# Minibinder design against shikimate dehydrogenase

The target is shikimate dehydrogenase (NADP(+)).

Target sequence: MNRFTLFGNPVSHSRSPLIHQAFANQRREQLNYCCSLTSTGQFRRAVARFFREGGAGANVTTPFKGLAYQLCSHVTVRAQQAKAVNTLVPLGHGQLLGDNTDGLGLVADLQRDGERLTGLSVCILGAGGAAQGVIGSLLAAGVAQITLVNRTHHKAQRIAALWQARGAPVQAAAEVSACSAVDLLINATSMSLQGERVCLPKQLVKSEGRVYDMMYGQAAQQFLQWAADCGIKRRQDGLGMLVEQAAYSYVLWHDGNKPDTNRVLTQLQQQLGESPNR

Starting binder sequence: MRARSVFDLDDRIVRLEADGLVAVFAFDRDGPGGRLLSAEIEPRSDNPADRRAVEELERRPPMTIVQALRAFFDLVARLGLNPDNARASSSRPR

Here is the predicted structure of the unmutated complex.
């Protein structure tokens, strides 16, 4: 039985075990996917123990993605660009590969119904690991520009400068009022979980534009309600991104093609009582 | 902090090296689901054991990029090389 886990704090309410089990069921495969609560002080030892005991792979979520990046001797370009690892792959002989599938997951969810990202203007709220983890994939999908807005403006400036040095169309704005209207607004913050009011101008999103919260369920509620109050029809939470990023981790650990994510997403939406918001 | 090897999983060509051993794997498409088209491995020496180890990998090549990485690290160990010296590079411009 191949053993997998998700490291995080908190982690007990993660949907990742259900998602990976659903992928395994499509292939009539057996797996054991658990959650591992740990702490900053114990994370490195917890990872080392898990793989020493024969773990086949692991995901990493908040707050350990940065530590996971530091832990890996081998990383993908995606993980390096994000400075964060959400997927650990044992290579044998004490070696780990670190990857970040968040950006792939976001793009796959945004393009789920054949929609293209080519030429879109994008605003990302936030400059943390979630924001950093998706910029490269959005650029690779052909978006025309990305503007980062973050409370701590210098964080957004640093990220934008790194991408600008590579010739990429990424900029930072001190506040949303300095942004032109965008085709796609992505919330990469935890503002809803912190009880913060959403104080964004409705003009930030073009009339046929779309909003996306990288969190889902209750954690996305305030941001998506703001969008609804503004009359924005195309509103989406990150449940599809969660399924898609998991599918890319599954491909790394298991041989074969990417799992069918549409069926799993529909199943999860029904279990959570969510209606499609596309 | 040790220097970390970085490679592009979206690259069709993955070059791996350790202590003079070089392996180049080419895949049928970009991304982690790509299947192997070719493997070219330069043995570190003309030593018959080294050549046999390389020939075994070439006979039963890995099918995916992760399998290729595992096969390479396994080869490094079988040849008595240090897995900590293994690294990957991309053919893409920096």
């Amino acid at each position: 039985m191949n053993r997998f886990t998700l490291f995080g704090n908190p982690v007990s309410h993660s949907r990742s075990p259900l998602i990976h089990q659903a992928f395994a069921n499509q292939r009539r495969e057996q797996l054991n996917y658990c959650c591992s609560l740990t702490s900053t002080g114990q994370f490195r030892r917890a990872v080392a123990r898990f793989f020493r005991e024969g773990g086949a792979g692991a995901n990493v979520t908040t707050p350990f993605k940065g530590l996971a990046y530091q832990l890996c001797s081998h990383v993908t370009v995606r993980a390096q660009q994000a400075k964060a690892v959400n997927t650990l792959v044992p290579l044998g002989h004490g070696q780990l590969l670190g990857d970040n599938t968040d950006g792939l997951g976001l793009v796959a969810d945004l393009q789920r119904d054949g929609e293209r990202l080519t030429g879109l203007s994008v605003c990302i709220l936030g400059a943390g690991g979630a924001a950093q983890g998706v910029i490269g994939s959005l650029l690779a999908a052909g978006v025309a520009q990305i503007t980062l807005v973050n409370r701590t403006h210098h964080k957004a400036q640093r990220i934008a400068a790194l991408w600008q040095a590579r010739g990429a169309p990424v900029q930072a704005a001190a506040e949303v009022s300095a942004c032109s209207a965008v085709d796609l607004l992505i919330n990469a913050t935890s503002m809803s979980l912190q009880g913060e009011r959403v104080c964004l101008p409705k003009q930030l999103v073009k009339s046929e534009g779309r909003v996306y919260d990288m969190m889902y369920g209750q954690a996305a509620q305030q941001f998506l309600q703001w969008a609804a109050d503004c009359g924005i029809k195309r509103r989406q939470d990150g449940l599809g991104m969660l399924v898609e990023q998991a599918a890319y981790s599954y491909v790394l650990w298991h041989d074969g093609n990417k799992p069918d994510t549409n069926r799993v997403l529909t199943q999860l939406q029904q279990q959570l009582g969510e209606s499609p918001n596309r | 902090m040790r220097a970390r090897s970085v490679f592009d999983l979206d690259d069709r060509i993955v070059r791996l090296e350790a202590d003079g051993l070089v392996a180049v794997f080419a895949f049928d498409r970009d991304g982690p689901g790509g299947r192997l088209l070719s493997a070219e491995i330069e043995p570190r020496s003309d030593n018959p054991a080294d050549r046999r180890a390389v020939e075994e990998l070439e006979r039963r090549p890995p099918m995916t990029i992760v399998q290729a990485l595992r096969a390479f690290f396994d080869l490094v160990a079988r040849l008595g090389l240090n897995p900590d010296n293994a690294r990957a590079s991309s053919s893409r411009p920096r």

All structures and outcomes here are computed predictions, not laboratory measurements.

1. Phe73Lys is predicted to leave the stability of the complex about unchanged. In the binder's second helix, Phe73 rests against target His74, Leu91 and Gln95. Lysine keeps Leu91 and Gln95, trades His74 for His93 and adds a hydrogen bond to Gln95. Nearby, the hydrogen bond to target His74 passes from binder Ser5 to the backbone of binder Ala86, and binder Ala77 leaves target His93. Lysine's long hydrocarbon stem may stand in for much of the ring. The starting design remains the current lead.

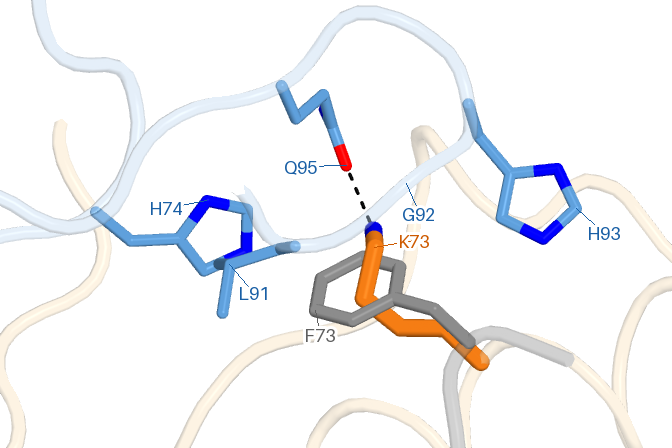
Phe73Lys, with the old side chain in gray, the new one in orange, and target His74, Leu91, His93 and Gln95 in blue. In every panel, a dashed line is a polar contact in that particular model; a bond that most other predictions lack is treated as absent in the text.

2. Following Pro32Leu, the target is expected to be bound better than by the current lead. Both side chains at this binder loop position touch Val251 and Leu252 on a target helix, and the only difference in contacts is that binder Leu69 slips off target Leu91. The contacts therefore do not explain the gain. Leucine suits a nonpolar patch, but relief from proline's backbone restriction may matter more than added bulk. This mutant becomes the current lead.

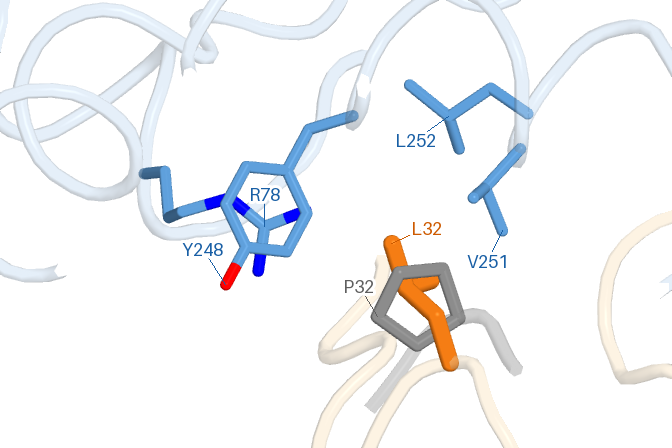
Pro32Leu beside target Arg78, Tyr248, Val251 and Leu252.

3. With Ser5Leu and Asp74Asn, predicted binding goes down sharply. Ser5, in the binder's first strand, makes backbone hydrogen bonds with target Ser73 and Val75 and lies against target His74, and leucine preserves all of this. In the second helix, binder Asn74 keeps the aspartate's hydrogen bond to target His93. Binder Phe7 and Leu69 even gain contact with target Leu97 and Leu91, respectively. A bulkier residue at the strand pairing or the loss of a negative charge could be responsible, but the contacts show no cause and the changes cannot be separated. Neither is kept.

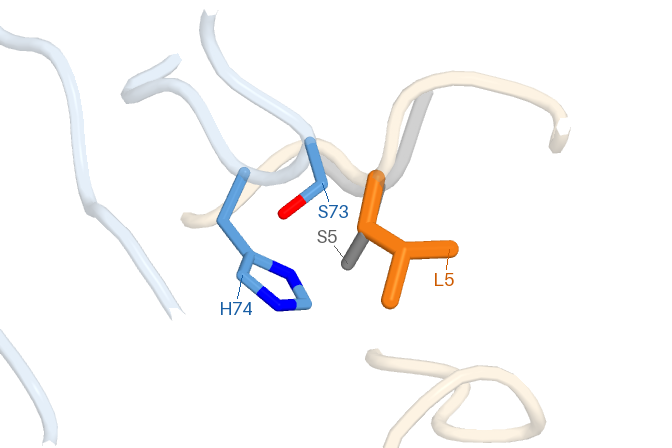
Ser5Leu beside target Ser73 and His74.

4. Ser5Asn makes the binder bind the target worse in the prediction. Asparagine retains the backbone pairing with target Ser73 and Val75, still touches target His74 and adds a hydrogen bond to it, while binder Leu69 regains target Leu91. These additions do not account for a loss. Taken with the previous mutant, the result suggests that this strand position prefers a small side chain, even over one that can form a hydrogen bond of its own. Ser5 stays.

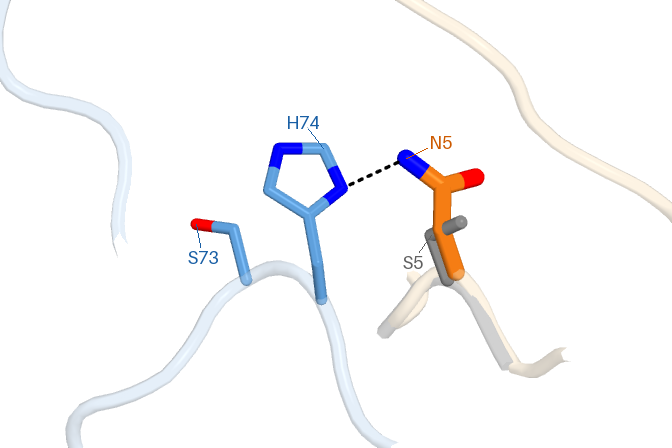
Ser5Asn beside target Ser73 and His74.

5. The computed outcome of Val22Thr is a complex about as stable as before. Position 22 lies in the binder's third strand, where neither valine nor the similarly shaped threonine makes lasting contact with the target. Elsewhere, binder Leu69 picks up target Leu91 and binder Pro83 loses target Gln95. A hydroxyl this far from the interface seems to matter little, and the change is not carried forward.

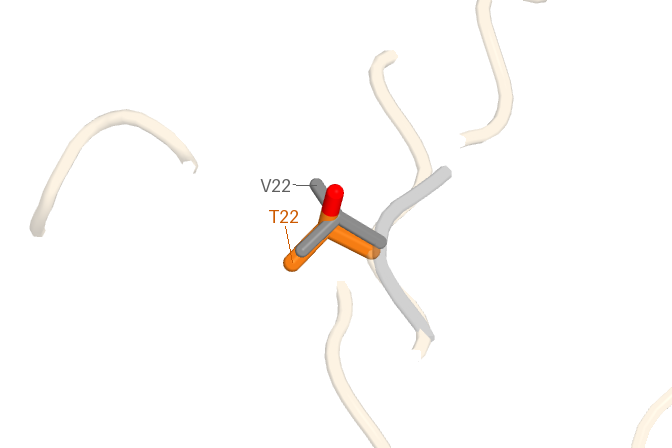
Val22Thr, with no target residue close enough to be drawn.

6. After Phe73Gln, the target is predicted to be bound worse than by the current lead. The phenyl ring spans target His74, Leu91 and Gln95, whereas glutamine reaches only Gln95. Binder Phe7 shifts from target His74 to Leu97, binder Pro83 loses target Gln95, and binder Leu69 gains target Leu91. Since lysine is tolerated here, aromaticity does not appear essential. The likelier need is a side chain with enough nonpolar length to cover target Leu91. Phe73 stays.

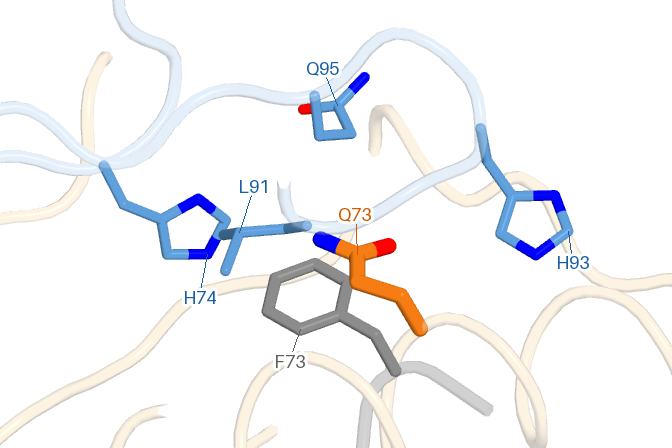
Phe73Gln among target His74, Leu91, His93 and Gln95.

7. With Val6Ala and Ala26Lys, predicted binding stays about level. In the binder's first strand, alanine touches target Val77 and Gln80 just as valine does, so the branched side chain seems dispensable. Position 26, in the third strand, has no persistent target contact with either residue. Binder Val66 gains contact with target Leu252, while binder Ser5 loses its backbone hydrogen bond with target Ser73. The current lead is unchanged.

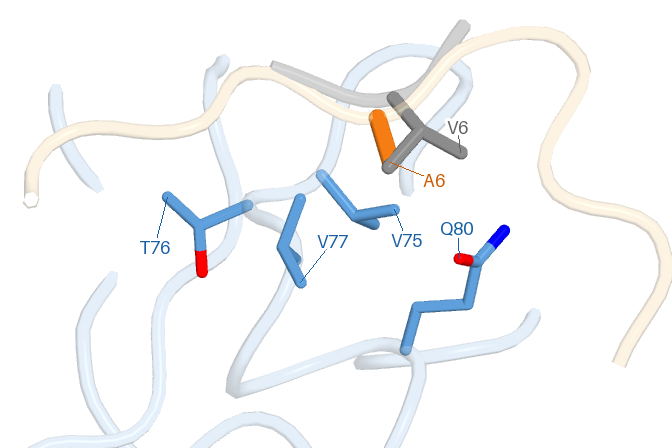
Val6Ala beside target Val75, Thr76, Val77 and Gln80.

8. Val66Tyr and Leu69Asp together make the binder's modelled binding far worse. In the current lead, both second-helix residues only graze the target, Val66 at Val89 and Leu252, and Leu69 at Leu91 and Leu97. The mutant cannot be placed reliably on the target, so its contacts are unknown. Tyrosine may be too large for the space, and aspartate would bring a charge among nonpolar side chains, where shedding water is costly. Either or both could be responsible, and both are dropped.

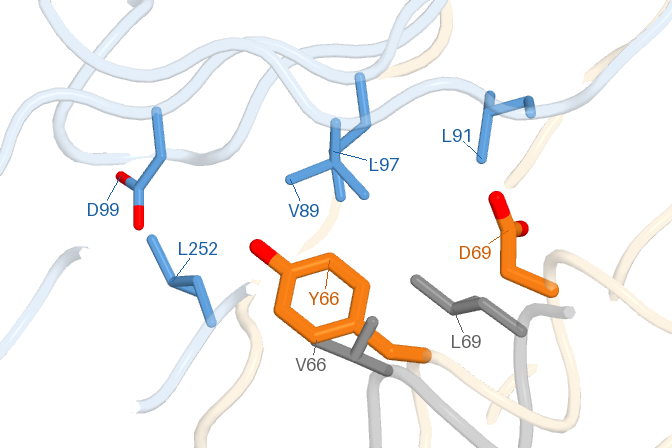
Val66Tyr and Leu69Asp with target Val89, Leu91, Leu97, Asp99 and Leu252.

9. Val6Thr with Asp10Ala is predicted to destabilize the complex. Threonine keeps valine's contacts with target Val77 and Gln80 and adds a hydrogen bond to Gln80. In the loop after the binder's first strand, alanine removes the salt bridge from Asp10 to target Arg78. New contacts elsewhere, from binder Arg4 to the backbone of target Gln70, binder Leu32 to target Tyr248 and binder Leu69 to target Leu91, do not compensate. Losing the negative charge is a plausible cause, but so is putting a hydroxyl beside target Val77, and neither change is tested alone. Neither is kept.

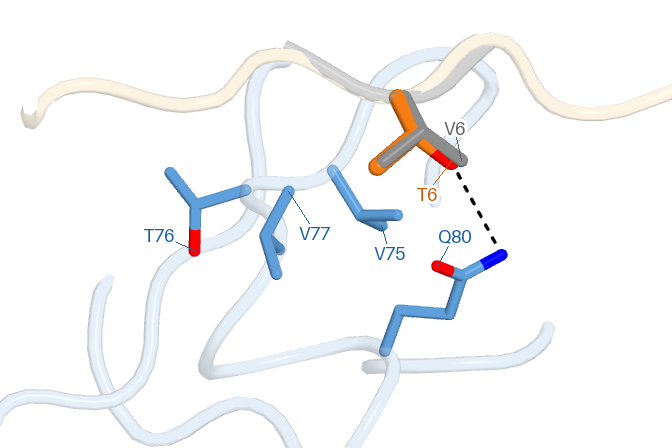
Val6Thr beside target Val75, Thr76, Val77 and Gln80.

10. Following Pro62Gly and Ala88Ile, the target is expected to be bound better than by the current lead. In the binder's fifth strand, Ala88 makes no lasting target contact, but isoleucine reaches target His74. Loop position 62 stays off the interface with either residue. Binder Phe7 moves from target His74 to Leu97, binder Leu69 settles against target Leu91, and the salt bridge from binder Asp10 to target Arg78 disappears, so that bridge is evidently not essential. The added nonpolar contact is an attractive explanation, though glycine could also help by relaxing the loop. The mutant becomes the current lead with both changes.

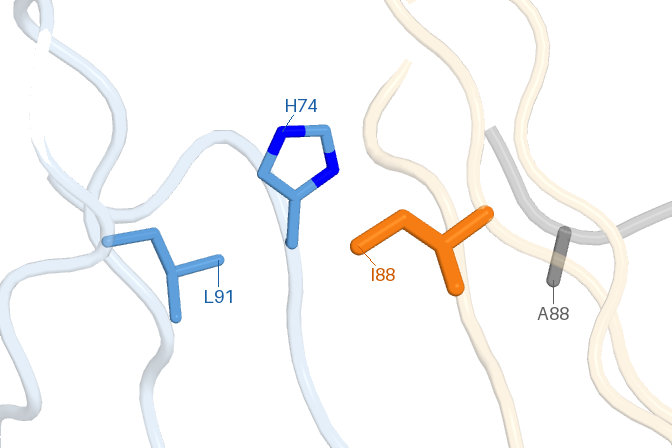
Ala88Ile beside target His74 and Leu91.

11. With Ile88Val, predicted binding holds about steady. Valine lies against target His74 as isoleucine does, and no other contact moves. Both are branched, nonpolar residues well suited to a strand, and isoleucine's extra carbon appears to add little. The current lead keeps Ile88.

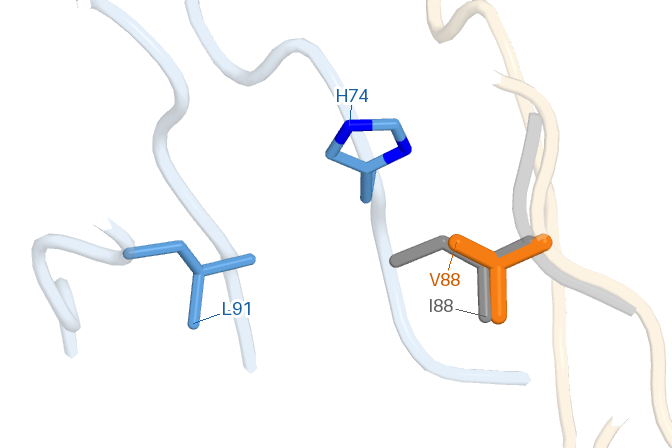
Ile88Val beside target His74 and Leu91.

12. Leu69Asn and Ile88Tyr are predicted to make the binder bind the target worse. Leu69 sits against target Leu91, which asparagine only brushes, while tyrosine at binder position 88 maintains the contact with target His74. A polar residue at position 69 again accompanies a loss, which suggests that it should stay nonpolar. However, it is never changed alone, and tyrosine's bulk may contribute. Both changes are dropped.

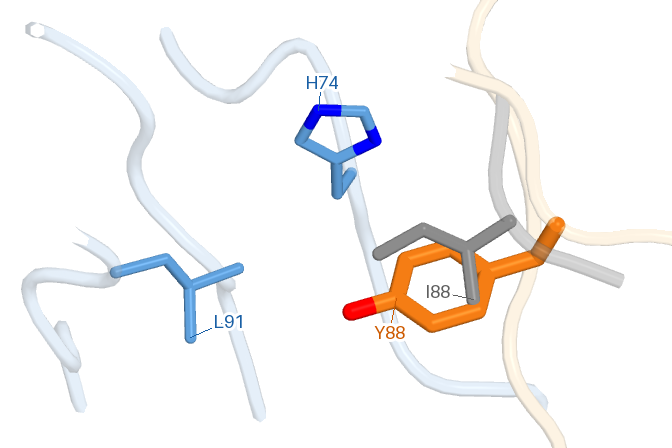
Ile88Tyr beside target His74 and Leu91.

13. Leu32Ala leaves the computed stability of the complex about the same. Leucine touches target Val251 and Leu252, whereas alanine keeps only Leu252, which binder Leu9 now also contacts. That so small a residue suffices fits the idea that the earlier gain at this loop position comes from removing proline, although Leu9 may be making up for the lost contact. Leu32 stays.

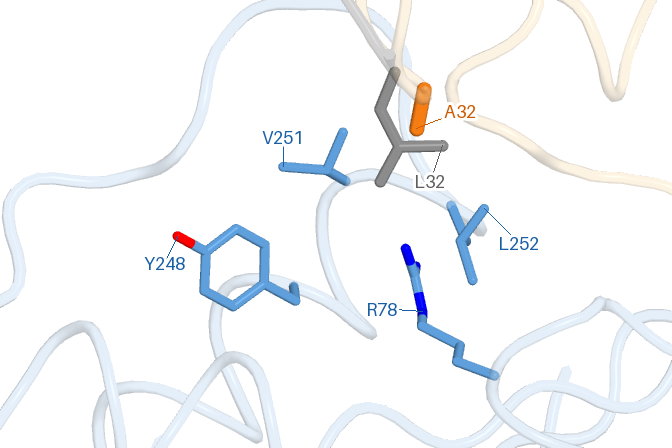
Leu32Ala beside target Arg78, Tyr248, Val251 and Leu252.

14. After Arg35Ser and Ala77Lys, the target is expected to be bound about as well as by the current lead. In a binder loop, Arg35 only skims target Gly256, and serine gives up that marginal contact. In the second helix, lysine leans on target His93 as alanine does, presumably with its charged tip free in solvent. Neither change is carried forward.

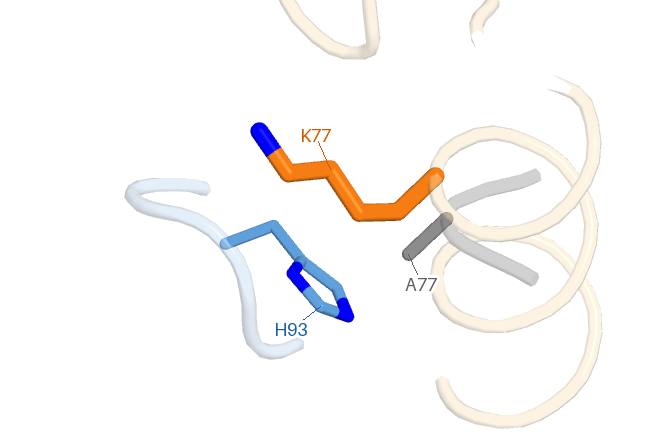
Ala77Lys beside target His93.

The best design overall is the tenth mutant, which carries Pro32Leu, Pro62Gly and Ala88Ile. It is predicted to bind far better than the starting design, and its interface is modelled with confidence.

Final binder sequence: MRARSVFDLDDRIVRLEADGLVAVFAFDRDGLGGRLLSAEIEPRSDNPADRRAVEELERRPGMTIVQALRAFFDLVARLGLNPDNARISSSRPR

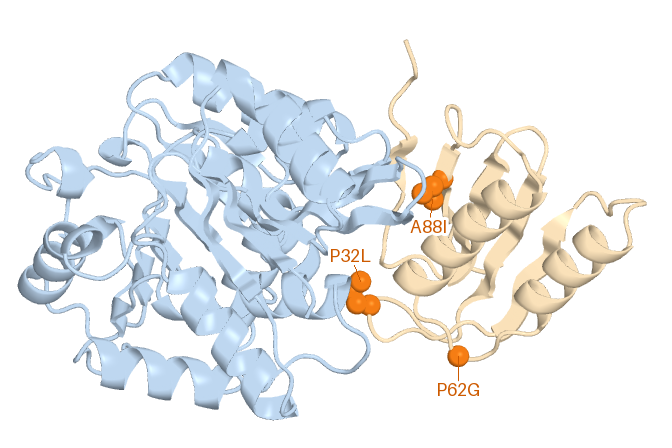
The whole final complex, with the target in pale blue, the binder in pale orange and the side chains changed by Pro32Leu, Pro62Gly and Ala88Ile as orange spheres.

The predictions favor a binder whose first strand pairs with the target's backbone, through binder Ser5 and Phe7 against target Ser73, Val75 and Val77. Binder Arg4 extends this edge with hydrogen bonds to the backbone of target Tyr69 and Cys72. Binder position 5 does best as a small serine, while position 6 appears to accept valine or alanine.

Beside that pairing, they favor nonpolar cover for target His74, Leu91 and Leu97. On the binder, this means Phe7, leucine at 69, a long carbon framework such as phenylalanine or lysine at 73, and isoleucine or valine at 88. Binder loop position 32, facing target Val251 and Leu252, is well served by leucine or alanine. Hydrogen bonds from binder Gln67, Arg70 and Asp74 reach target Asp255, the Pro90 backbone and His93, respectively, though none is tested in isolation.

The predictions argue against proline at binder position 32, asparagine at 5 and glutamine at 73. With less certainty, because the changes come in pairs, they also disfavor leucine at 5, threonine at 6, polar or charged residues at 69, tyrosine at 66 or 88, and removing the charge of Asp10 or Asp74. An added hydrogen bond alone is no reason to expect tighter binding to this target.